# Tuning a nanobody against the glycine cleavage system H protein

Target, the *Streptomyces* glycine cleavage system H protein: MVPSDLKYTKEHTWMREGGPEFRIGITEYGQEQLGDVVFVELPEVGRHVMAGEAVSVVESPSGQVRVQTPRSGVVTAVNSDLDNQPEWVNGDPYGEGWLFCIRPDRGAPAYGLIDAATYEELFG

Starting nanobody, numbered sequentially along the chain: QVQLQESGGGLVEAGGSLRLSCLGSGLISSLKIVGWFRQAPGKEREFVASISTSTGSTNYADSVKGRFTISRDNAKNTVYLQMSSLKPEDTAVYYCAGPDEDDYAVWGQGTQVTVSS

Backbone model:
């Protein structure tokens, strides 16, 4: 199920807008393609990141996914529970499996964002 | 890996103009987006303008719209920031940056712009 209140990328990143900070993670489809997550590399809080930059890495035995931020901004929070519970990315990708938050730079463009309807049409 | 070098900064009076250049040591088109950012003393670095290397689409921070223009010259492997109607509030170190083909950030060293009143 593709949550209707999020924005997505074709690289299987979701972003929840709706406040001064935006939350970012990988989609249900993205975690299915990756397999059982065993490690998550999270960014340092305070890092200034740019749209399209890889900010986090999610790793399974079969490969890894570099998670780009769709917007430039400053990292304000990371999901440190994933250090010990990386499988939350598989079990609850839109909830407890979130990766990091940013405070977006004002005026900065989105990179590669599509709405939920378009994402669902492409990937089901 | 592309390296980026800014130039064109300096001291200018309010109302004046400057053009900043961002020169790549490798093909700057290998960066997906090239952006200009600025950081004033004691403040967080902020977005100024960006240009897509594939489509040429541009975006600007509200504070600079109508005054700054970002452009690209493929033949010179350079991205420019034309700054006009400069204000003391534009005083900052200006950086160009972009994610490379592996999505790693490439940042220049920065060029100082000082706008006197």
């Amino acid at each position: 199920m593709v949550p209707s209140d999020l924005k997505y990328t074709k690289e299987h990143t979701w972003m929840r807008e709706g406040g001064p900070e935006f939350r970012i993670g990988i989609t249900e489809y993205g975690q299915e393609q990756l397999g059982d997550v065993v490690f998550v590399e999270l960014p340092e809080v305070g890092r200034h990141v740019m749209a399209g930059e890889a900010v986090s890495v999610v790793e399974s035995p079969s490969g890894q996914v570099r998670v780009q931020t769709p917007r430039s901004g400053v990292v304000t929070a990371v999901n440190s529970d994933l250090d010990n519970q990386p499988e939350w990315v598989n079990g609850d990708p839109y909830g407890e499996g979130w990766l990091f938050c940013i405070r977006p730079d004002r005026g900065a463009p989105a990179y590669g964002l599509i709405d939920a309807a378009t994402y669902e049409e492409l990937f089901g | 890996q592309v390296q980026l070098q800014e130039s064109g900064g300096g001291l200018v009076e309010a109302g004046g103009s400057l053009r900043l250049s961002c020169l790549g040591s490798g093909l700057i088109s290998s960066l997906k987006i090239v952006g200009w950012f600025r950081q004033a003393p004691g403040k967080e670095r902020e977005f100024v303008a960006s240009i897509s290397t594939s489509t040429g689409s541009t975006n600007y921070a509200d504070s600079v719209k109508g005054r700054f223009t970002i452009s690209r010259d493929n033949a010179k492997n350079t991205v420019y920031l034309q700054m006009s109607s400069l204000k003391p509030e534009d005083t900052a170190v200006y950086y160009c940056a972009g994610p490379d083909e592996d999505d790693y950030a490439v940042w220049g060293q920065g060029t100082q712009v000082t706008v006197s009143s």

All structures and binding outcomes here are computed predictions, and none comes from an assay.

## 1. Asn59Ala

Would the nanobody hold the target more firmly with Asn59Ala?

Prediction: Yes, more firmly.

In CDR2, both the old asparagine and the new alanine pack against the target's Pro109. A methyl group may suit the nonpolar proline ring better than an amide, which is costly to shield from water. This variant becomes the running best.

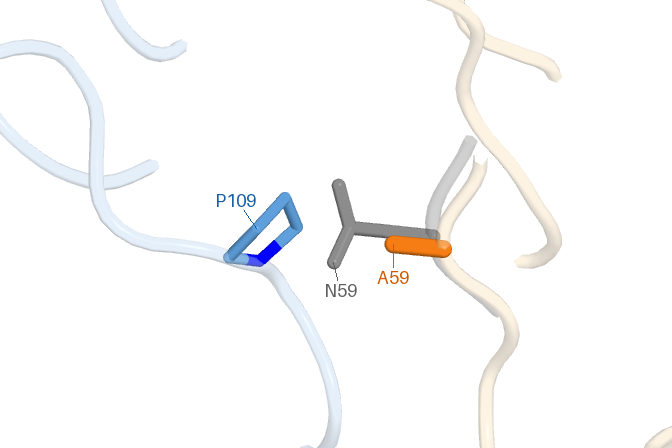
Asn59Ala beside the target's Pro109, with the old side chain gray, the new one orange and target residues blue, as in all close-ups. Dashes in these pictures mark polar contacts in a single prediction; some don't hold up in repeat predictions, and the text doesn't count them.

## 2. Ile33Val, Pro99Ser and Tyr104Leu

Which way does binding move with Ile33Val, Pro99Ser and Tyr104Leu together?

Prediction: Neither way, to any clear degree.

The nanobody shifts on the target. In CDR1, residue 33 leaves the target's Tyr111 for His48 and Met50. In CDR3, Ser99 hydrogen-bonds to His48 and Asp105, where proline lay against Met50 and Gly52. Residue 104 trades a faint contact with Arg66 for packing on Arg106. Gains and losses may cancel, and none of these substitutions is kept.

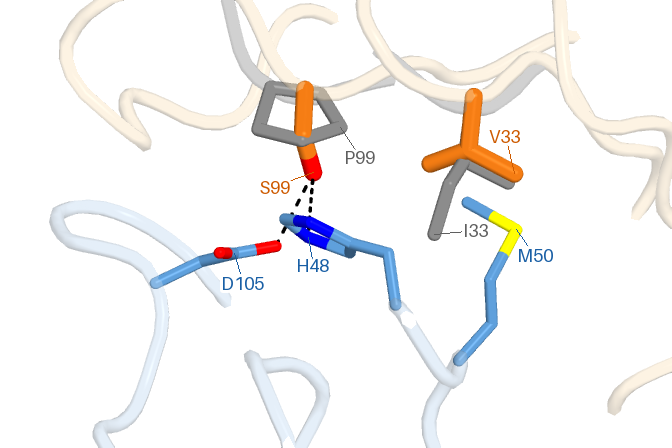
Pro99Ser and Ile33Val with the target's His48, Met50 and Asp105, the old binder overlaid on the new pose.

## 3. Asp102Trp

Does Asp102Trp strengthen the nanobody's hold?

Prediction: No, binding stays roughly where it was.

Asp102 in CDR3 has a backbone hydrogen bond with the target's Arg66, while tryptophan only grazes that residue. Losing the bond at so little cost suggests it is not essential. Asp102 stays.

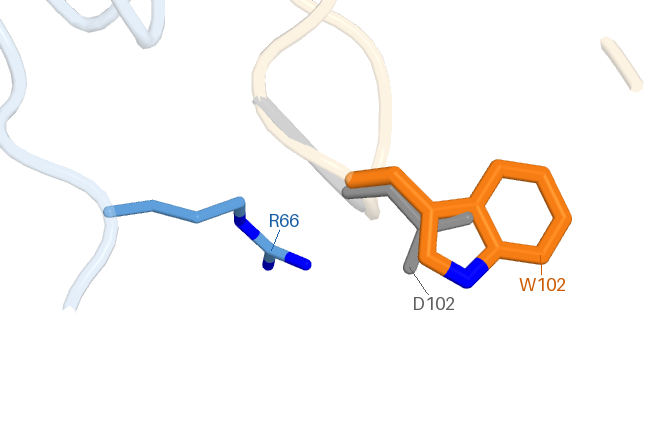
Asp102Trp near the target's Arg66.

## 4. Gly35Leu

Does Gly35Leu weaken or strengthen the grip?

Prediction: It strengthens it.

Gly35 in CDR1 has no consistent contact, whereas leucine just reaches the target's Met50 and Ser72. The nanobody's Phe37 also gains packing on Met50, although its Ala105 loses contact with Met50 and its Arg45 stops packing on His48. Leucine plausibly fills a nonpolar gap beside the methionine, and it joins the running best.

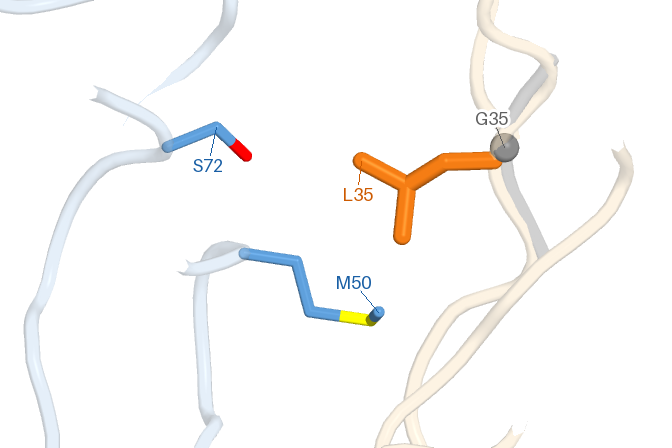
Gly35Leu with the target's Met50 and Ser72.

## 5. Gly98Ser

How should Gly98Ser compare with the running best?

Prediction: Binding is likely much impaired.

At this CDR3 position, glycine and serine both merely brush the target's Met50. Elsewhere, the nanobody's Lys32 gains a hydrogen bond to Tyr111 and its Phe37 loses contact with Ser72. These changes hardly explain so large a drop. The loop may need glycine's backbone freedom, so Gly98 stays.

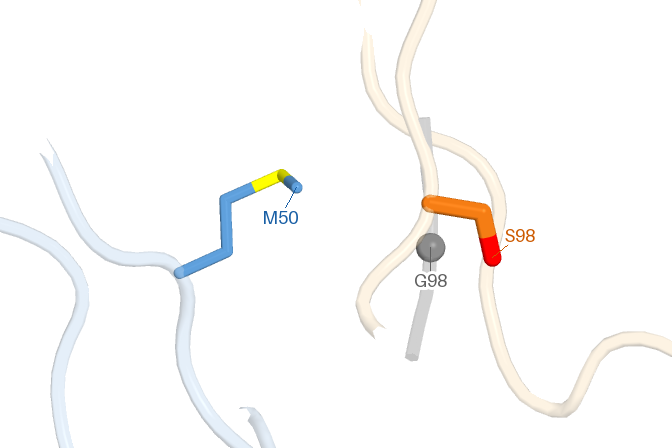
Gly98Ser next to the target's Met50.

## 6. Gly98Phe

Is it true that Gly98Phe binds more poorly than the running best?

Prediction: Yes, far more poorly.

Phenylalanine might seem a natural partner for the target's Met50, which glycine hardly reaches, but this variant yields no reliable bound structure. Since serine also fares badly, the site may simply lack room for a side chain. The substitution is dropped.

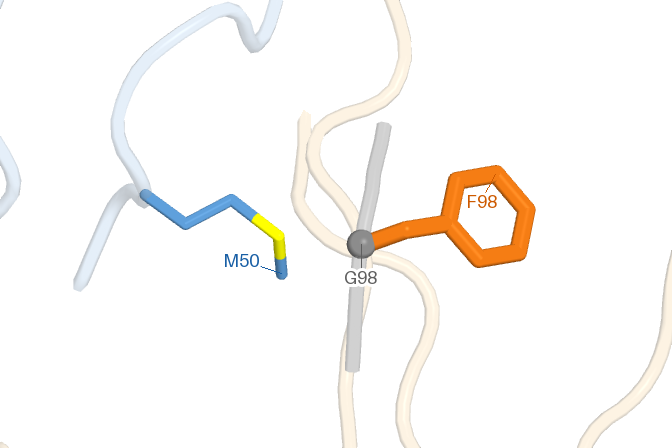
Gly98Phe overlaid on the earlier pose, beside the target's Met50.

## 7. Ala105Lys

Would Ala105Lys give the nanobody a firmer hold?

Prediction: No, a far weaker one.

Ala105 in CDR3 rests against the target's Glu53, so lysine could in principle form a salt bridge. Instead, the variant cannot be placed on the target with confidence. The long, charged side chain may not fit here, and alanine is retained.

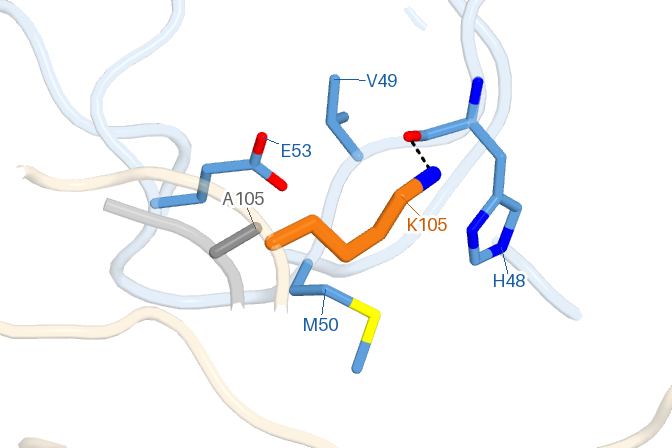
Ala105Lys with the target's His48, Val49, Met50 and Glu53.

## 8. Leu35Ile

In which direction does Leu35Ile move binding?

Prediction: There is no real change.

Isoleucine packs on the target's Met50, which leucine only skims, and the nanobody's Ala105 regains its Met50 contact. The extra packing brings no clear benefit, suggesting that either hydrophobic isomer fills the space adequately. Leu35 stays.

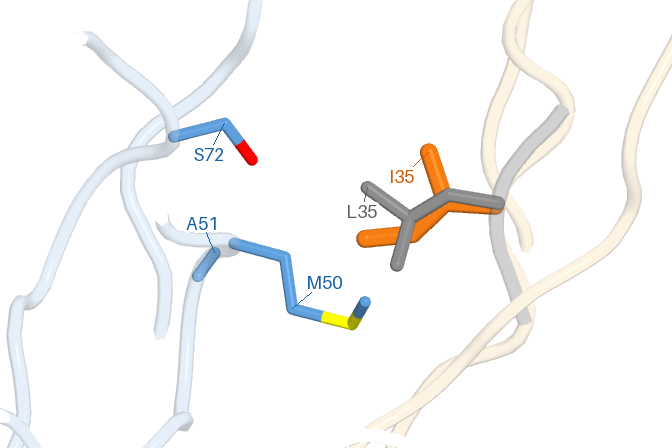
Leu35Ile with the target's Met50, Ala51 and Ser72.

## 9. Lys32Gln, Leu35Phe and Asp103Ser

Do Lys32Gln, Leu35Phe and Asp103Ser together strengthen binding?

Prediction: Yes, they strengthen it.

In CDR1, Gln32 adds a hydrogen bond to the target's Tyr111 while still packing on it. Phe35 settles against Met50, a favorable pairing of aromatic ring and sulfur.

In CDR3, Ser103 keeps aspartate's backbone-to-backbone bond with Ala54, its hydrogen bond to Gln68 and its packing on both, and adds a bond to the backbone of Gly52. It also removes a negative charge near the target's Glu53. This variant cannot separate the three contributions, and all three substitutions enter the running best.

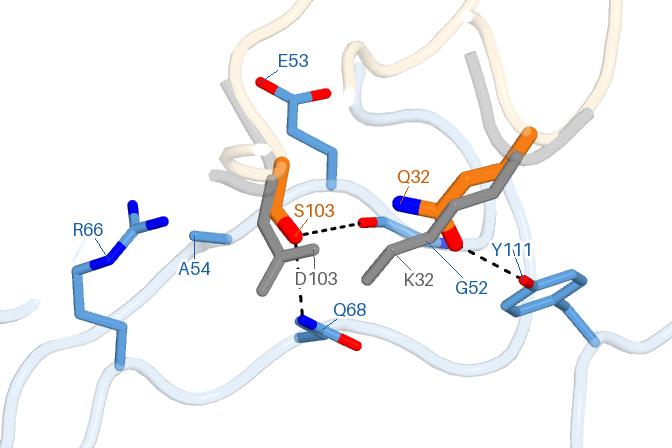
Asp103Ser and Lys32Gln with the target's Gly52, Glu53, Ala54, Arg66, Gln68 and Tyr111.

## 10. Ile33Ala, Phe35Gly and Ser103Asp

Do Ile33Ala, Phe35Gly and Ser103Asp together loosen or tighten the grip?

Prediction: They loosen it greatly.

No dependable pose emerges. The first two substitutions strip away side chains that pack on the target's Tyr111 and Met50, and the third replaces the serine bonded to Gly52. Gly35 and Asp103 both allow a pose in the starting design, which casts suspicion on Ala33, but it is not tested alone. All three are discarded.

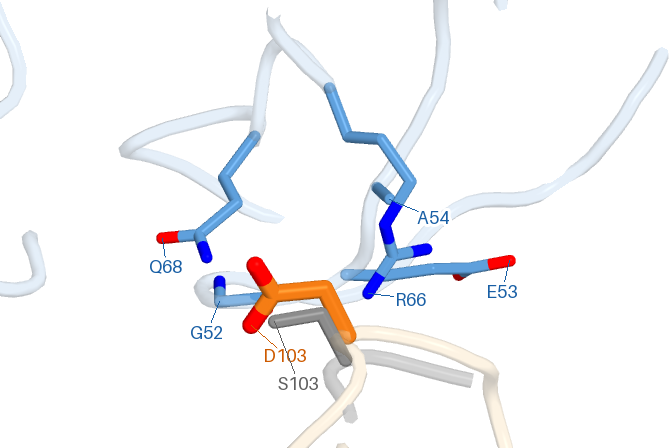
Ser103Asp overlaid on the earlier pose, with the target's Gly52, Glu53, Ala54, Arg66 and Gln68.

## 11. Ala97Val

What is expected of Ala97Val relative to the running best?

Prediction: Binding is likely far poorer.

Both residues pack on the target's Met50 from the base of CDR3, so the contacts offer no explanation. Valine's two extra methyl groups may crowd a spot that alanine already fills. Ala97 stays.

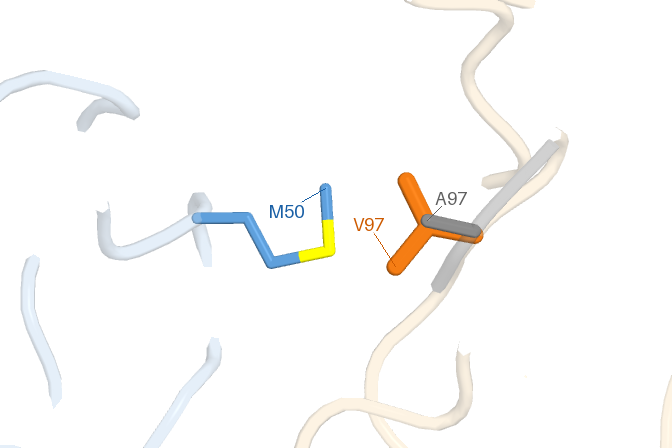
Ala97Val against the target's Met50.

## 12. Ala105Gly

Would a colleague be right to expect poorer binding from Ala105Gly?

Prediction: No, binding is comparable.

Alanine's packing on the target's Glu53 fades to light contact with Glu53 and Met50, while the nanobody's Pro99 picks up packing on Glu53. Given the lysine result, smallness seems to matter more here than the methyl group itself. The running best keeps alanine.

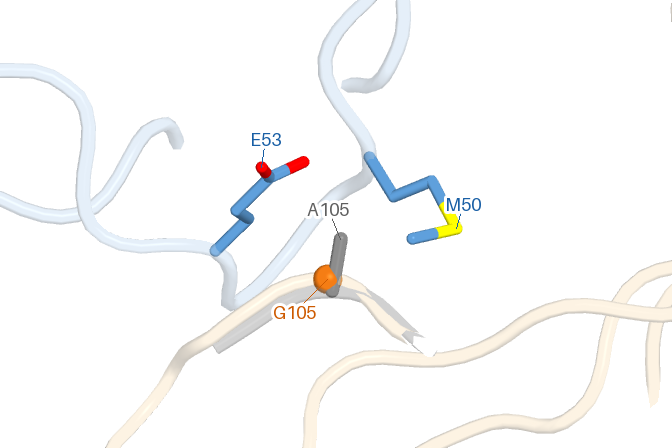
Ala105Gly with the target's Met50 and Glu53.

## 13. Ala59Met

With Ala59Met, would the nanobody hold on more firmly?

Prediction: No, less firmly.

Methionine packs on the target's Pro109 just as alanine does. The nanobody's Phe35 even gains contact with Pro109, and its Phe37 with Ser72, yet these additions do not pay off. Alanine outperforms both asparagine and methionine, which points to a preference for small size, and it stays.

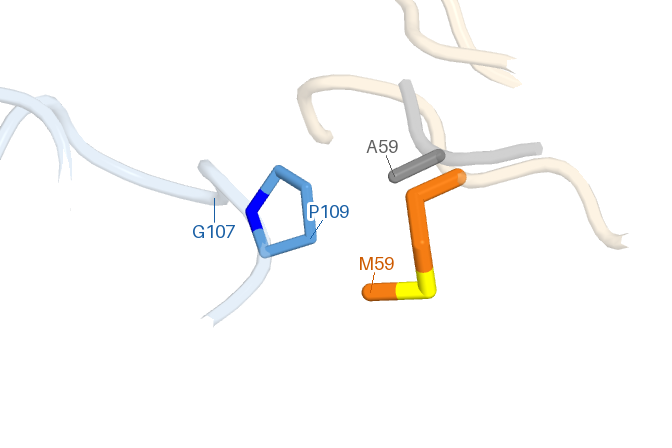
Ala59Met with the target's Gly107 and Pro109.

## 14. Gly98Glu

Does binding move up or down with Gly98Glu?

Prediction: Sharply down.

Glutamate, like glycine, makes only glancing contact with the target's Met50, but the CDR3 contacts rearrange. The nanobody's Ser103 loses its bonds to the Gly52 and Ala54 backbones, while its Asp100 bonds to Ala54 and its Glu101 to Gln68. Gln32 also stops packing on the target's Tyr111. A side chain here appears to push the loop into a poorer arrangement, so glycine remains.

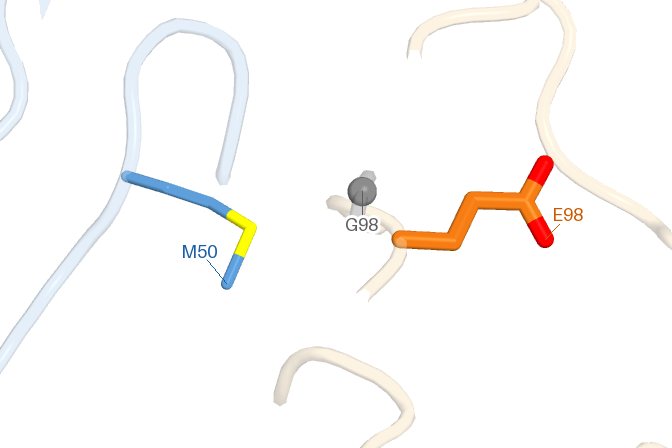
Gly98Glu near the target's Met50.

## 15. Gln32Lys

Does Gln32Lys strengthen the hold on the target?

Prediction: Yes, binding gets stronger.

The restored lysine gives up glutamine's hydrogen bond to the target's Tyr111 but still packs on the ring. It now hydrogen-bonds to Gln68 and the Gly52 backbone, which it does not do in the starting design, and the nanobody's Pro99 gains packing on Glu53. Lysine's longer reach probably allows these bonds.

This variant becomes the running best. It also suggests that the gain in variant 9 comes from Phe35, Ser103 or both.

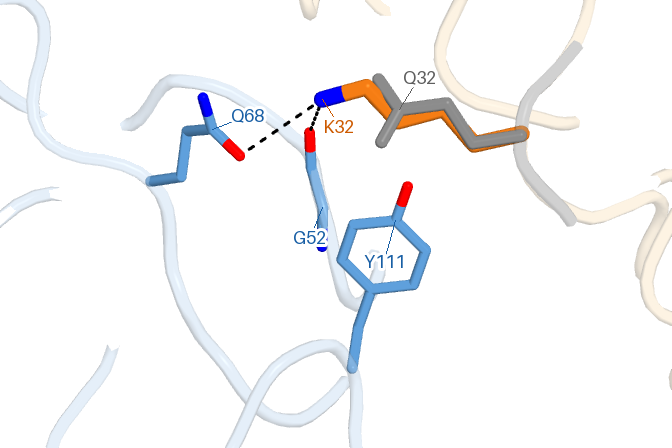
Gln32Lys with the target's Gly52, Gln68 and Tyr111.

## 16. Gly98Asp

Does Gly98Asp weaken or strengthen the nanobody's grip?

Prediction: It weakens it severely.

Replacing the glycine at the edge of the target's Met50 with aspartate leaves no credible bound pose. Polar, aromatic and acidic replacements all fare badly, which implies a constraint of space or backbone shape. Gly98 stays.

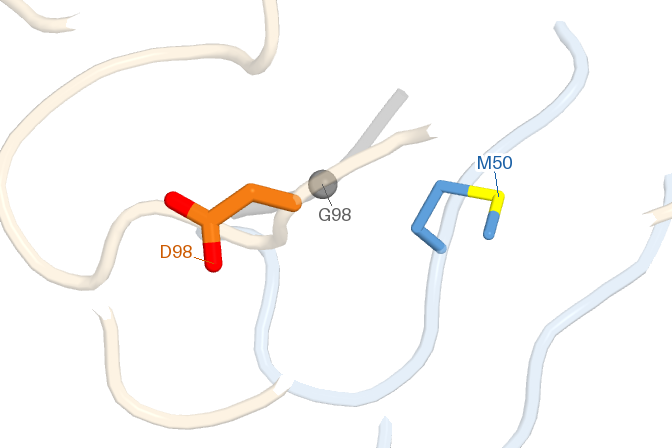
Gly98Asp beside the target's Met50.

## What this target wants

The best design overall is variant 15: QVQLQESGGGLVEAGGSLRLSCLGSGLISSLKIVFWFRQAPGKEREFVASISTSTGSTAYADSVKGRFTISRDNAKNTVYLQMSSLKPEDTAVYYCAGPDEDSYAVWGQGTQVTVSS

It differs from the start by Gly35Phe, Asn59Ala and Asp103Ser. It is predicted to bind far better, with a confidently modelled interface.

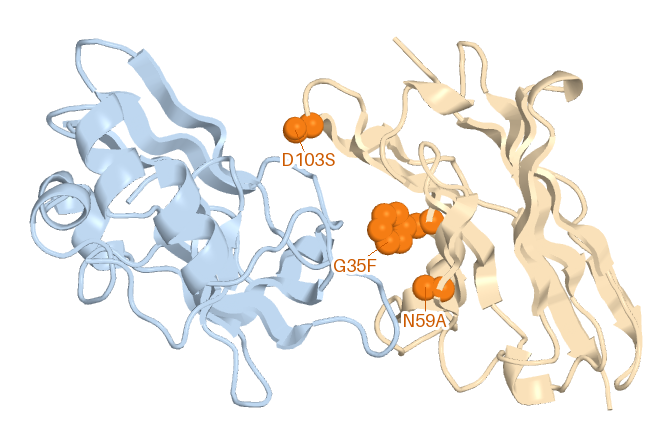
The final complex, with the target pale blue, the nanobody pale orange and side chains that differ from the start as orange spheres.

The predictions favor a snug, nonpolar enclosure for the target's Met50, built from the nanobody's Phe35, Phe37, Ala97, Pro99 and Trp107. Position 35 does better with a sizeable hydrophobic side chain than with glycine.

Beside it, they favor hydrogen bonds to the target's Gly52, Ala54 and Gln68, supplied by a small polar Ser103 and a long Lys32. The nanobody's Lys32 and Ile33 also pack on Tyr111. Its Phe47 covers the target's Asp105 and Gly107 to Pro109, and its Glu44 forms a salt bridge with Arg103, though neither framework residue is varied here.

Elsewhere on the nanobody, the predictions favor staying small: glycine at 98, alanine at 59 and 97, and alanine or glycine at 105. Avoid larger side chains at these positions, even when a nearby target residue looks like a good chemical match.